# Designing a nanobody against the sulfur carrier protein ThiS

This site on bacterial ThiS poses a mixed chemical problem. Hydrophobic side chains sit beside charged ones on its strands, and the last strand runs out into a glycine tail that offers only backbone. A binder has to cover the nonpolar surface while finding partners for the polar groups it buries.

Target sequence: MKILCNGEAQETPSGTRVADYLSQLGLDASSVVVECDGKILTREEYASHVLQDGSVLELIRFVGGG

Starting nanobody: QVQLVESGGGLVQPGGSLRLSCAASGFTSRHHAMGWFRQDPGKEREFVAALLAAIDRTAYADSVKGRFTISRDNAKNTLYLQMNNPKPEDTAVYYCARPKEPLFSGAIEEYGYWGQGTQVTVSS

Numbering is sequential along each chain and follows no antibody scheme. Every structure and every verdict on binding here comes from prediction rather than measurement.

In the starting design, CDR1 meets target E35 and E58, CDR2 covers target V33, I40, I60 and F62, and CDR3 runs along target R61 to V63. Each step mutates the best design so far, the parent, and is compared with it. Mutations carry forward only where this is stated.

## Step 1: P102Q and S105A

With P102Q and S105A in CDR3, the nanobody is expected to be a much weaker binder. In the parent, P102 makes a backbone hydrogen bond with target R61, and S105 rests against target V63. The variant has no reliable pose. Glutamine could make the same backbone bond, so the cost may lie in losing proline's rigidity or serine's hydroxyl.

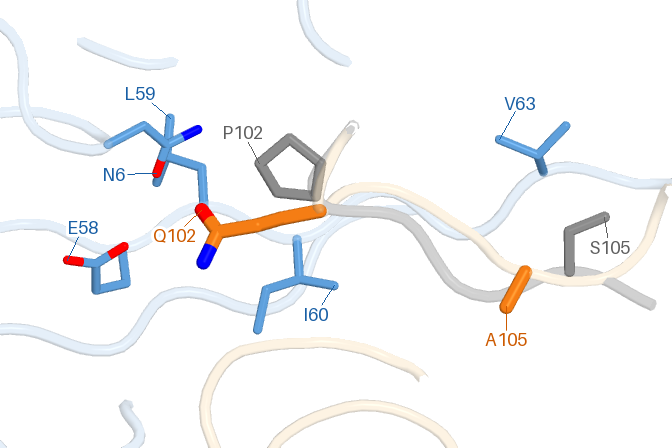
P102Q and S105A overlaid on the parent's pose, with old side chains gray, new ones orange, and target N6, E58, L59, I60 and V63 blue. These views use one predicted model apiece and draw its polar contacts as dashes; the text follows the consensus of the predictions, so the two can differ.

## Step 2: L52F and F104Y

L52F in CDR2 and F104Y in CDR3 are predicted to weaken binding sharply. The parent's L52 contacts target I60, while F104 lies against target F62 and pairs its backbone with target R61 and V63. The model cannot place the variant with confidence. Both mutations add bulk, which may crowd this nonpolar surface.

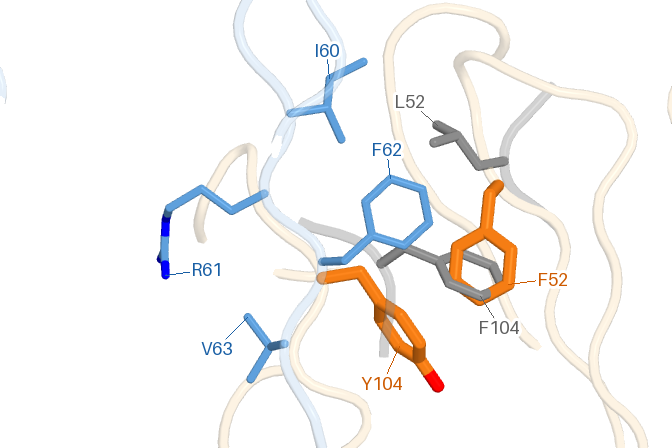
L52F and F104Y overlaid on the parent's pose, beside target I60, R61, F62 and V63.

## Step 3: P102L and S105F

P102L and S105F make the nanobody far less likely to bind, by the model. No dependable pose remains to show the backbone bond to target R61 or the contact with target V63. Although phenylalanine can pack well against valine, its ring may not fit where serine sits, and leucine may loosen a loop that proline restrains.

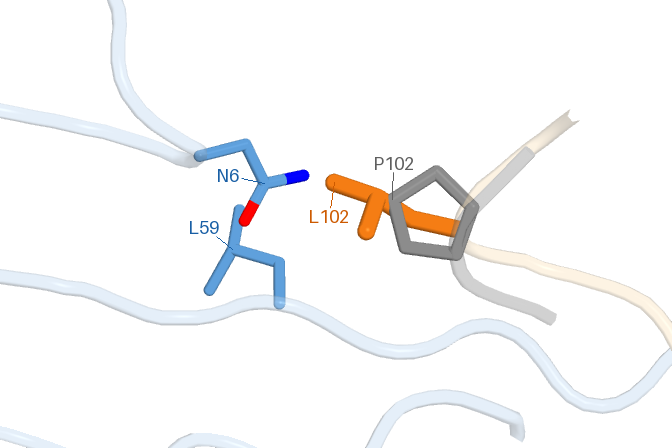
P102L overlaid on the parent's pose, near target N6 and L59.

## Step 4: R30Y and A54S

The modelled interaction gets weaker with R30Y in CDR1 and A54S in CDR2. The parent's R30 forms a salt bridge with target E35, and A54 only grazes target I40. The variant's placement is uncertain. Tyrosine has no positive charge to offer the glutamate, a plausible cause, though the serine may also contribute.

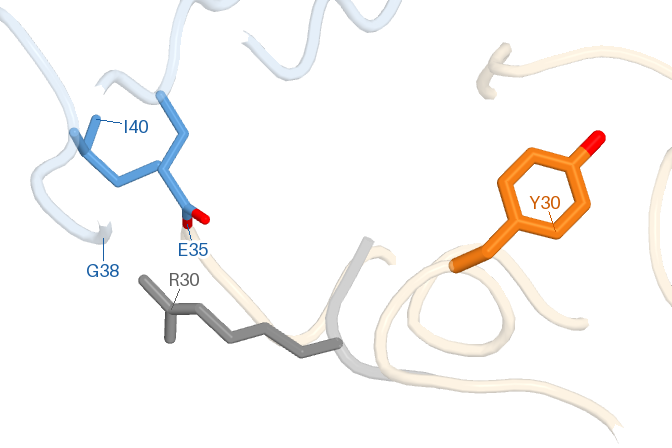
R30Y overlaid on the parent's pose, with target E35, G38 and I40.

## Step 5: R57K

R57K in CDR2 leaves predicted binding about the same, and the parent keeps its arginine. Lysine lies against target F62 just as arginine does. Both have a long aliphatic stem with a positive tip, so they probably offer the ring a similar surface.

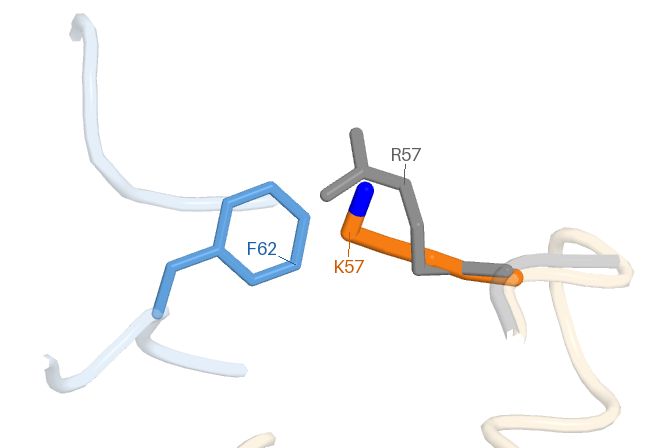
R57K next to target F62.

## Step 6: R57H and A107I

R57H in CDR2 and A107I in CDR3 are predicted to strengthen binding, and both carry forward. Histidine keeps the contact with target F62. Where A107 has no consistent contact, isoleucine just reaches target V63 and G64. A compact ring may suit the phenylalanine, and isoleucine may add a little nonpolar cover, but the step does not separate their effects.

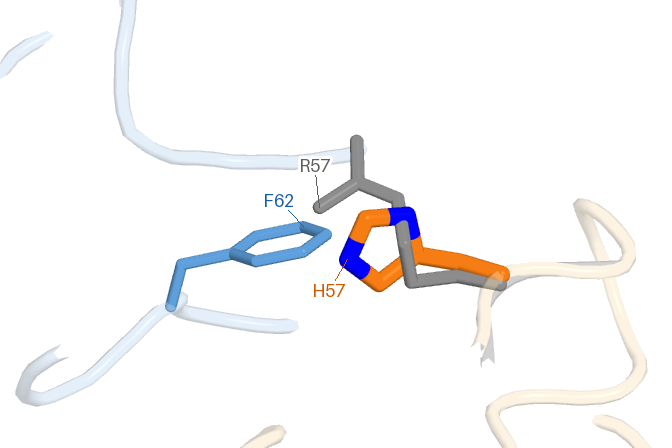
R57H next to target F62.

## Step 7: A54F and S105M

A54F and S105M give what is expected to be a far weaker binder. In the parent, A54 skims target I40, and S105 both touches target V63 and hydrogen bonds to its backbone. The variant finds no convincing pose. Methionine lacks serine's hydroxyl, and either enlarged side chain could hold its loop away from the target.

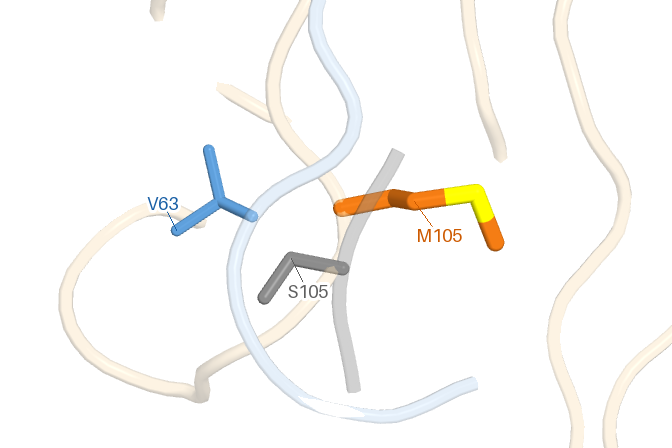
S105M overlaid on the parent's pose, beside target V63.

## Step 8: I55A and E110G

By the model, binding is much less likely after I55A in CDR2 and E110G in CDR3. The parent's I55 nestles among target V33, I40 and F62, and E110 leans on target V63. The variant cannot be placed reliably. Alanine probably leaves the hydrophobic patch underfilled, while glycine removes a contacting side chain and may make CDR3 more mobile.

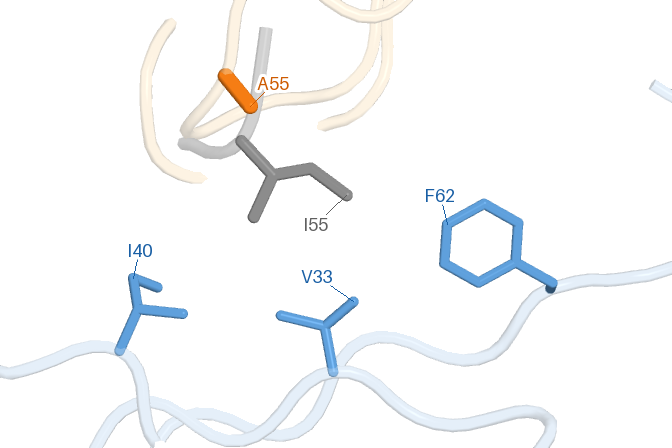
I55A overlaid on the parent's pose, among target V33, I40 and F62.

## Step 9: L52F and I55L

With L52F and I55L, both in CDR2, the modelled interaction gets much weaker. The nanobody shifts on the target. Its F52 touches target L59 as well as I60, while its L55 keeps target V33 but trades I40 and F62 for the acidic E35 and E58.

Binder R30 and H31 both lose target E35. New contacts appear, from binder H31 and A54 to target E58 and from binder F104 to target I60, but apparently do not compensate. Since both mutations preserve hydrophobicity, shape seems to matter here.

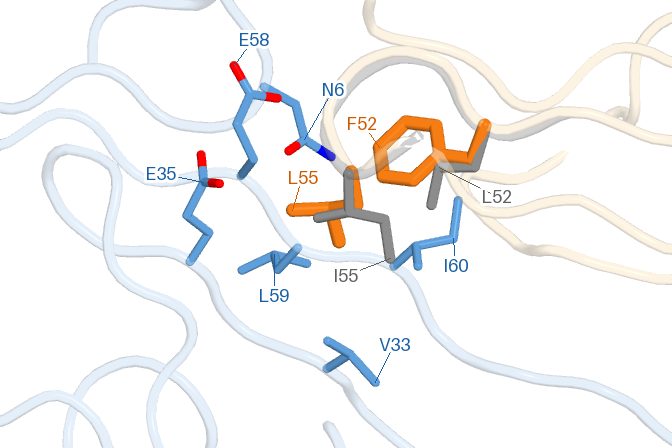
L52F and I55L with the parent overlaid on the new pose, showing target N6, V33, E35, E58, L59 and I60.

## Step 10: P99V

P99V, near the start of CDR3, is expected to make a stronger binder and joins the parent. Neither proline nor valine makes lasting contact with the target, but binder H31 now reaches target I60. The effect may be indirect, through freeing the backbone from proline's ring; the contacts alone do not establish the cause.

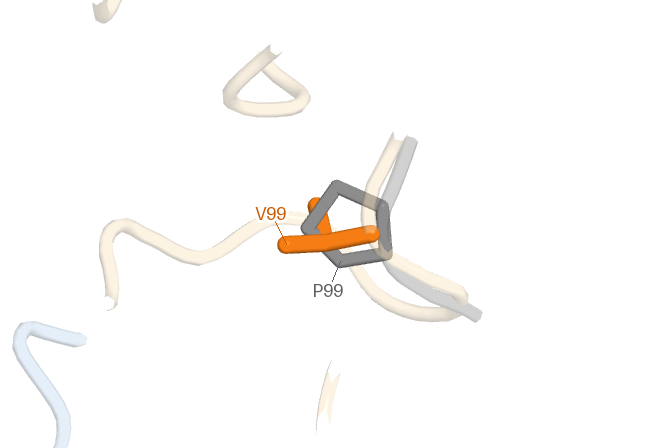
P99V, with no target residue close enough to draw.

## Step 11: S105Y and I107F

Together, S105Y and I107F are predicted to weaken binding greatly. In this parent both residues rest on target V63, and S105 also hydrogen bonds to its backbone. The variant has no trustworthy pose. The aromatic rings may crowd the valine, and tyrosine's hydroxyl probably sits too far out to stand in for serine's.

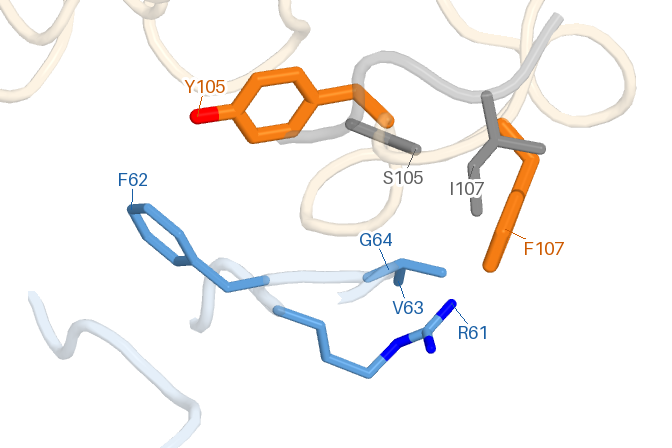
S105Y and I107F overlaid on the parent's pose, along target R61, F62, V63 and G64.

## Step 12: H57A and I107S

H57A and I107S leave the nanobody less likely to bind, by the model. Alanine loses histidine's hold on target F62, and binder L52 loses a contact that it makes with the same ring in the parent. Serine gives up isoleucine's packing against target V63 and only brushes target G64. Reduced cover of these nonpolar residues is a likely explanation.

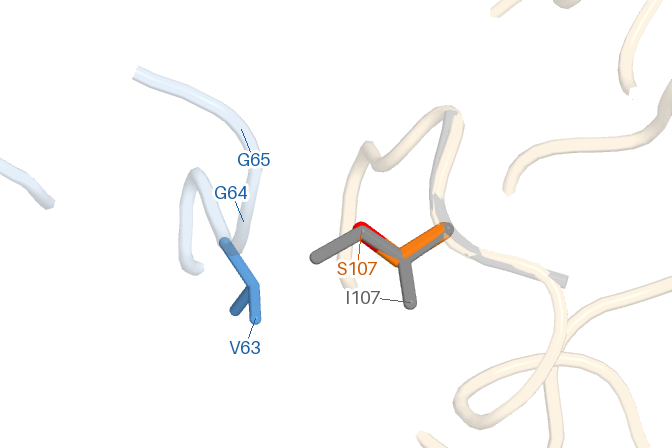
I107S near target V63, G64 and G65.

## Step 13: L103P and S105R

The CDR3 mutations L103P and S105R make the modelled interaction far weaker. The parent's L103 lies across target R61 and V63, and S105 bonds to the backbone of that valine. No pose is well supported afterwards. Proline may distort the segment that pairs with the target strand, while arginine brings bulk and charge to a small residue's place.

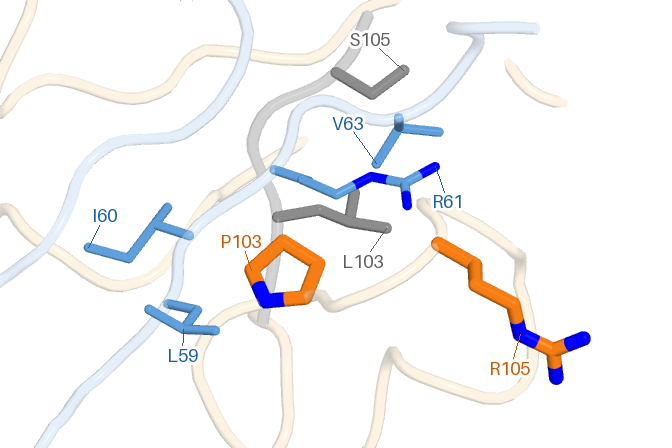
L103P and S105R with target L59, I60, R61 and V63.

## Step 14: F104V and G112A

F104V and G112A, both in CDR3, make the nanobody more likely to bind, by the model, and both are kept. V104 retains the backbone bonds with target R61 and V63 and still touches target F62. Binder position 112 has no stable target contact before or after.

Contacts extend along the target's tail. Binder S105 moves its hydrogen bond from the backbone of target V63 to that of G64, binder G106 pairs backbones with that glycine, and binder A59 meets target G66. In exchange, binder L52 and I107 lose their packing against target F62 and V63, respectively. The smaller valine may let the tail settle closer, though alanine could also help by restraining the loop.

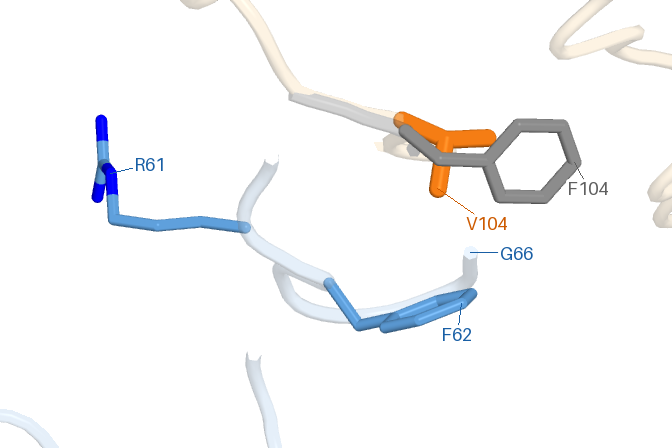
F104V with target R61, F62 and G66.

## Step 15: I55T and L103F

A much weaker binder is expected from I55T and L103F. In the parent, I55 contacts target V33, I40 and F62, and L103 contacts target R61 and V63. The variant's position is unresolved. Threonine keeps isoleucine's branching but is smaller and brings a hydroxyl to a nonpolar patch, while phenylalanine may be too large beside the strand.

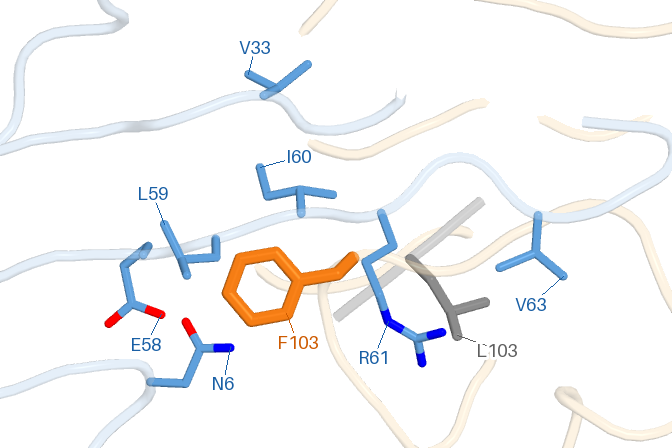
L103F overlaid on the parent's pose, with target N6, V33, E58, L59, I60, R61 and V63.

## Step 16: S105N

S105N alone is predicted to weaken binding severely. The parent's serine sits against target V63 and hydrogen bonds to the backbone of target G64; with asparagine, no credible pose emerges. Here the loss belongs to a single mutation. Asparagine can also form hydrogen bonds, so the position seems to depend on serine's small size and the placement of its hydroxyl.

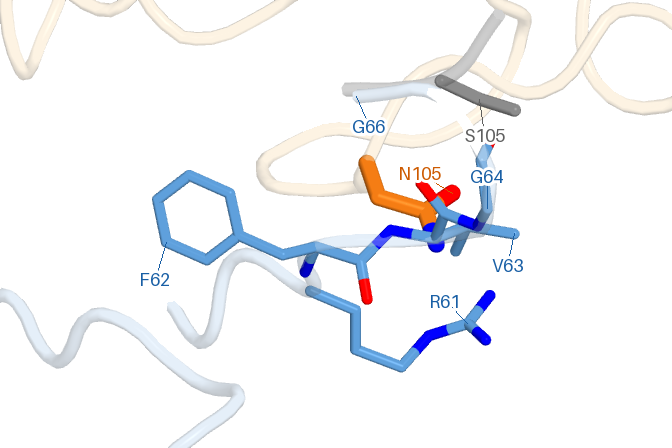
S105N overlaid on the parent's pose, beside target R61, F62, V63, G64 and G66.

## Step 17: R30F and S105D

After R30F and S105D, the model finds the nanobody far less likely to bind. The mutations replace the salt bridge partner of target E35 and the serine that bonds to target G64, and the pose becomes uncertain. Phenylalanine cannot form a salt bridge, and charged aspartate cannot donate a side-chain hydrogen bond, so either could be responsible.

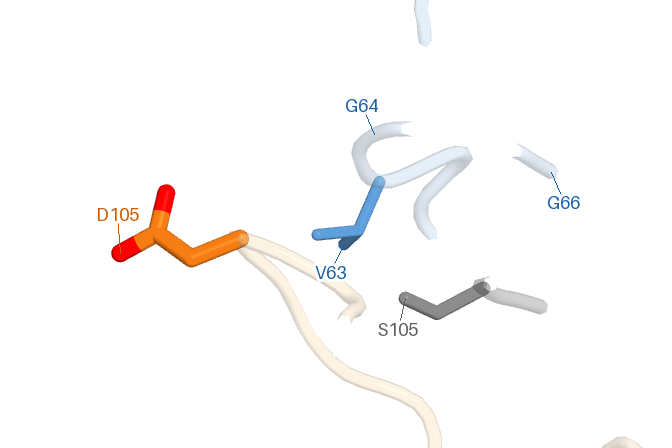
S105D overlaid on the parent's pose, near target V63, G64 and G66.

## The design with R57H, P99V, F104V, A107I and G112A

The best design comes from step 14. It is expected to be a much stronger binder than the starting nanobody, and its interface is predicted with confidence.

Final sequence: QVQLVESGGGLVQPGGSLRLSCAASGFTSRHHAMGWFRQDPGKEREFVAALLAAIDHTAYADSVKGRFTISRDNAKNTLYLQMNNPKPEDTAVYYCARVKEPLVSGIIEEYAYWGQGTQVTVSS

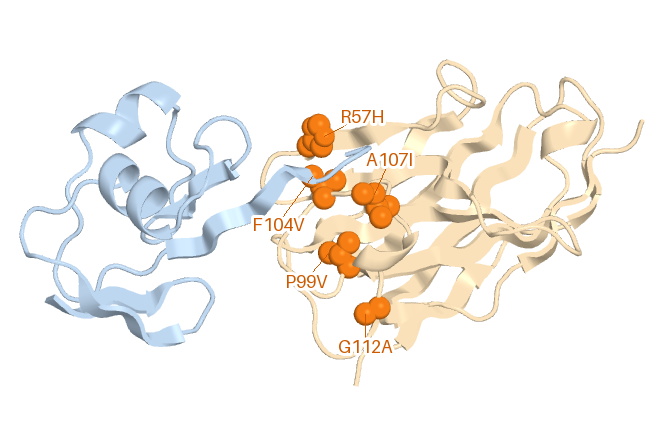
The whole final complex, with the target pale blue, the binder pale orange, and side chains that differ from the start as orange spheres.

## What ThiS wants from a binder

The predictions favor a CDR3 that follows the target's last strand into its tail. Binder P102, V104 and G106 pair with the backbone of target R61, V63 and G64, while binder L103 and E110 cover target V63. Position 104 does not need an aromatic ring. The clearest preference is for serine at binder position 105: every variant replacing it fares far worse, although only asparagine is tested alone.

In CDR2, the model favors aliphatic side chains of the original shape, with L52 on target I60 and I55 among target V33, I40 and F62. Binder position 57 appears to need enough reach to meet target F62, and in the final design its histidine also bonds to the backbone of target G66. It is favored together with a nonpolar I107, as is valine at position 99, away from the interface. In CDR1, positive R30 and hydrogen-bonding H31 complement target E35.

The predictions argue against bulk or charge at binder position 105. They also caution, from paired mutations only, against aromatic residues at 30, 52 or 103, a smaller or polar residue at 55, replacing P102, and a proline at 103.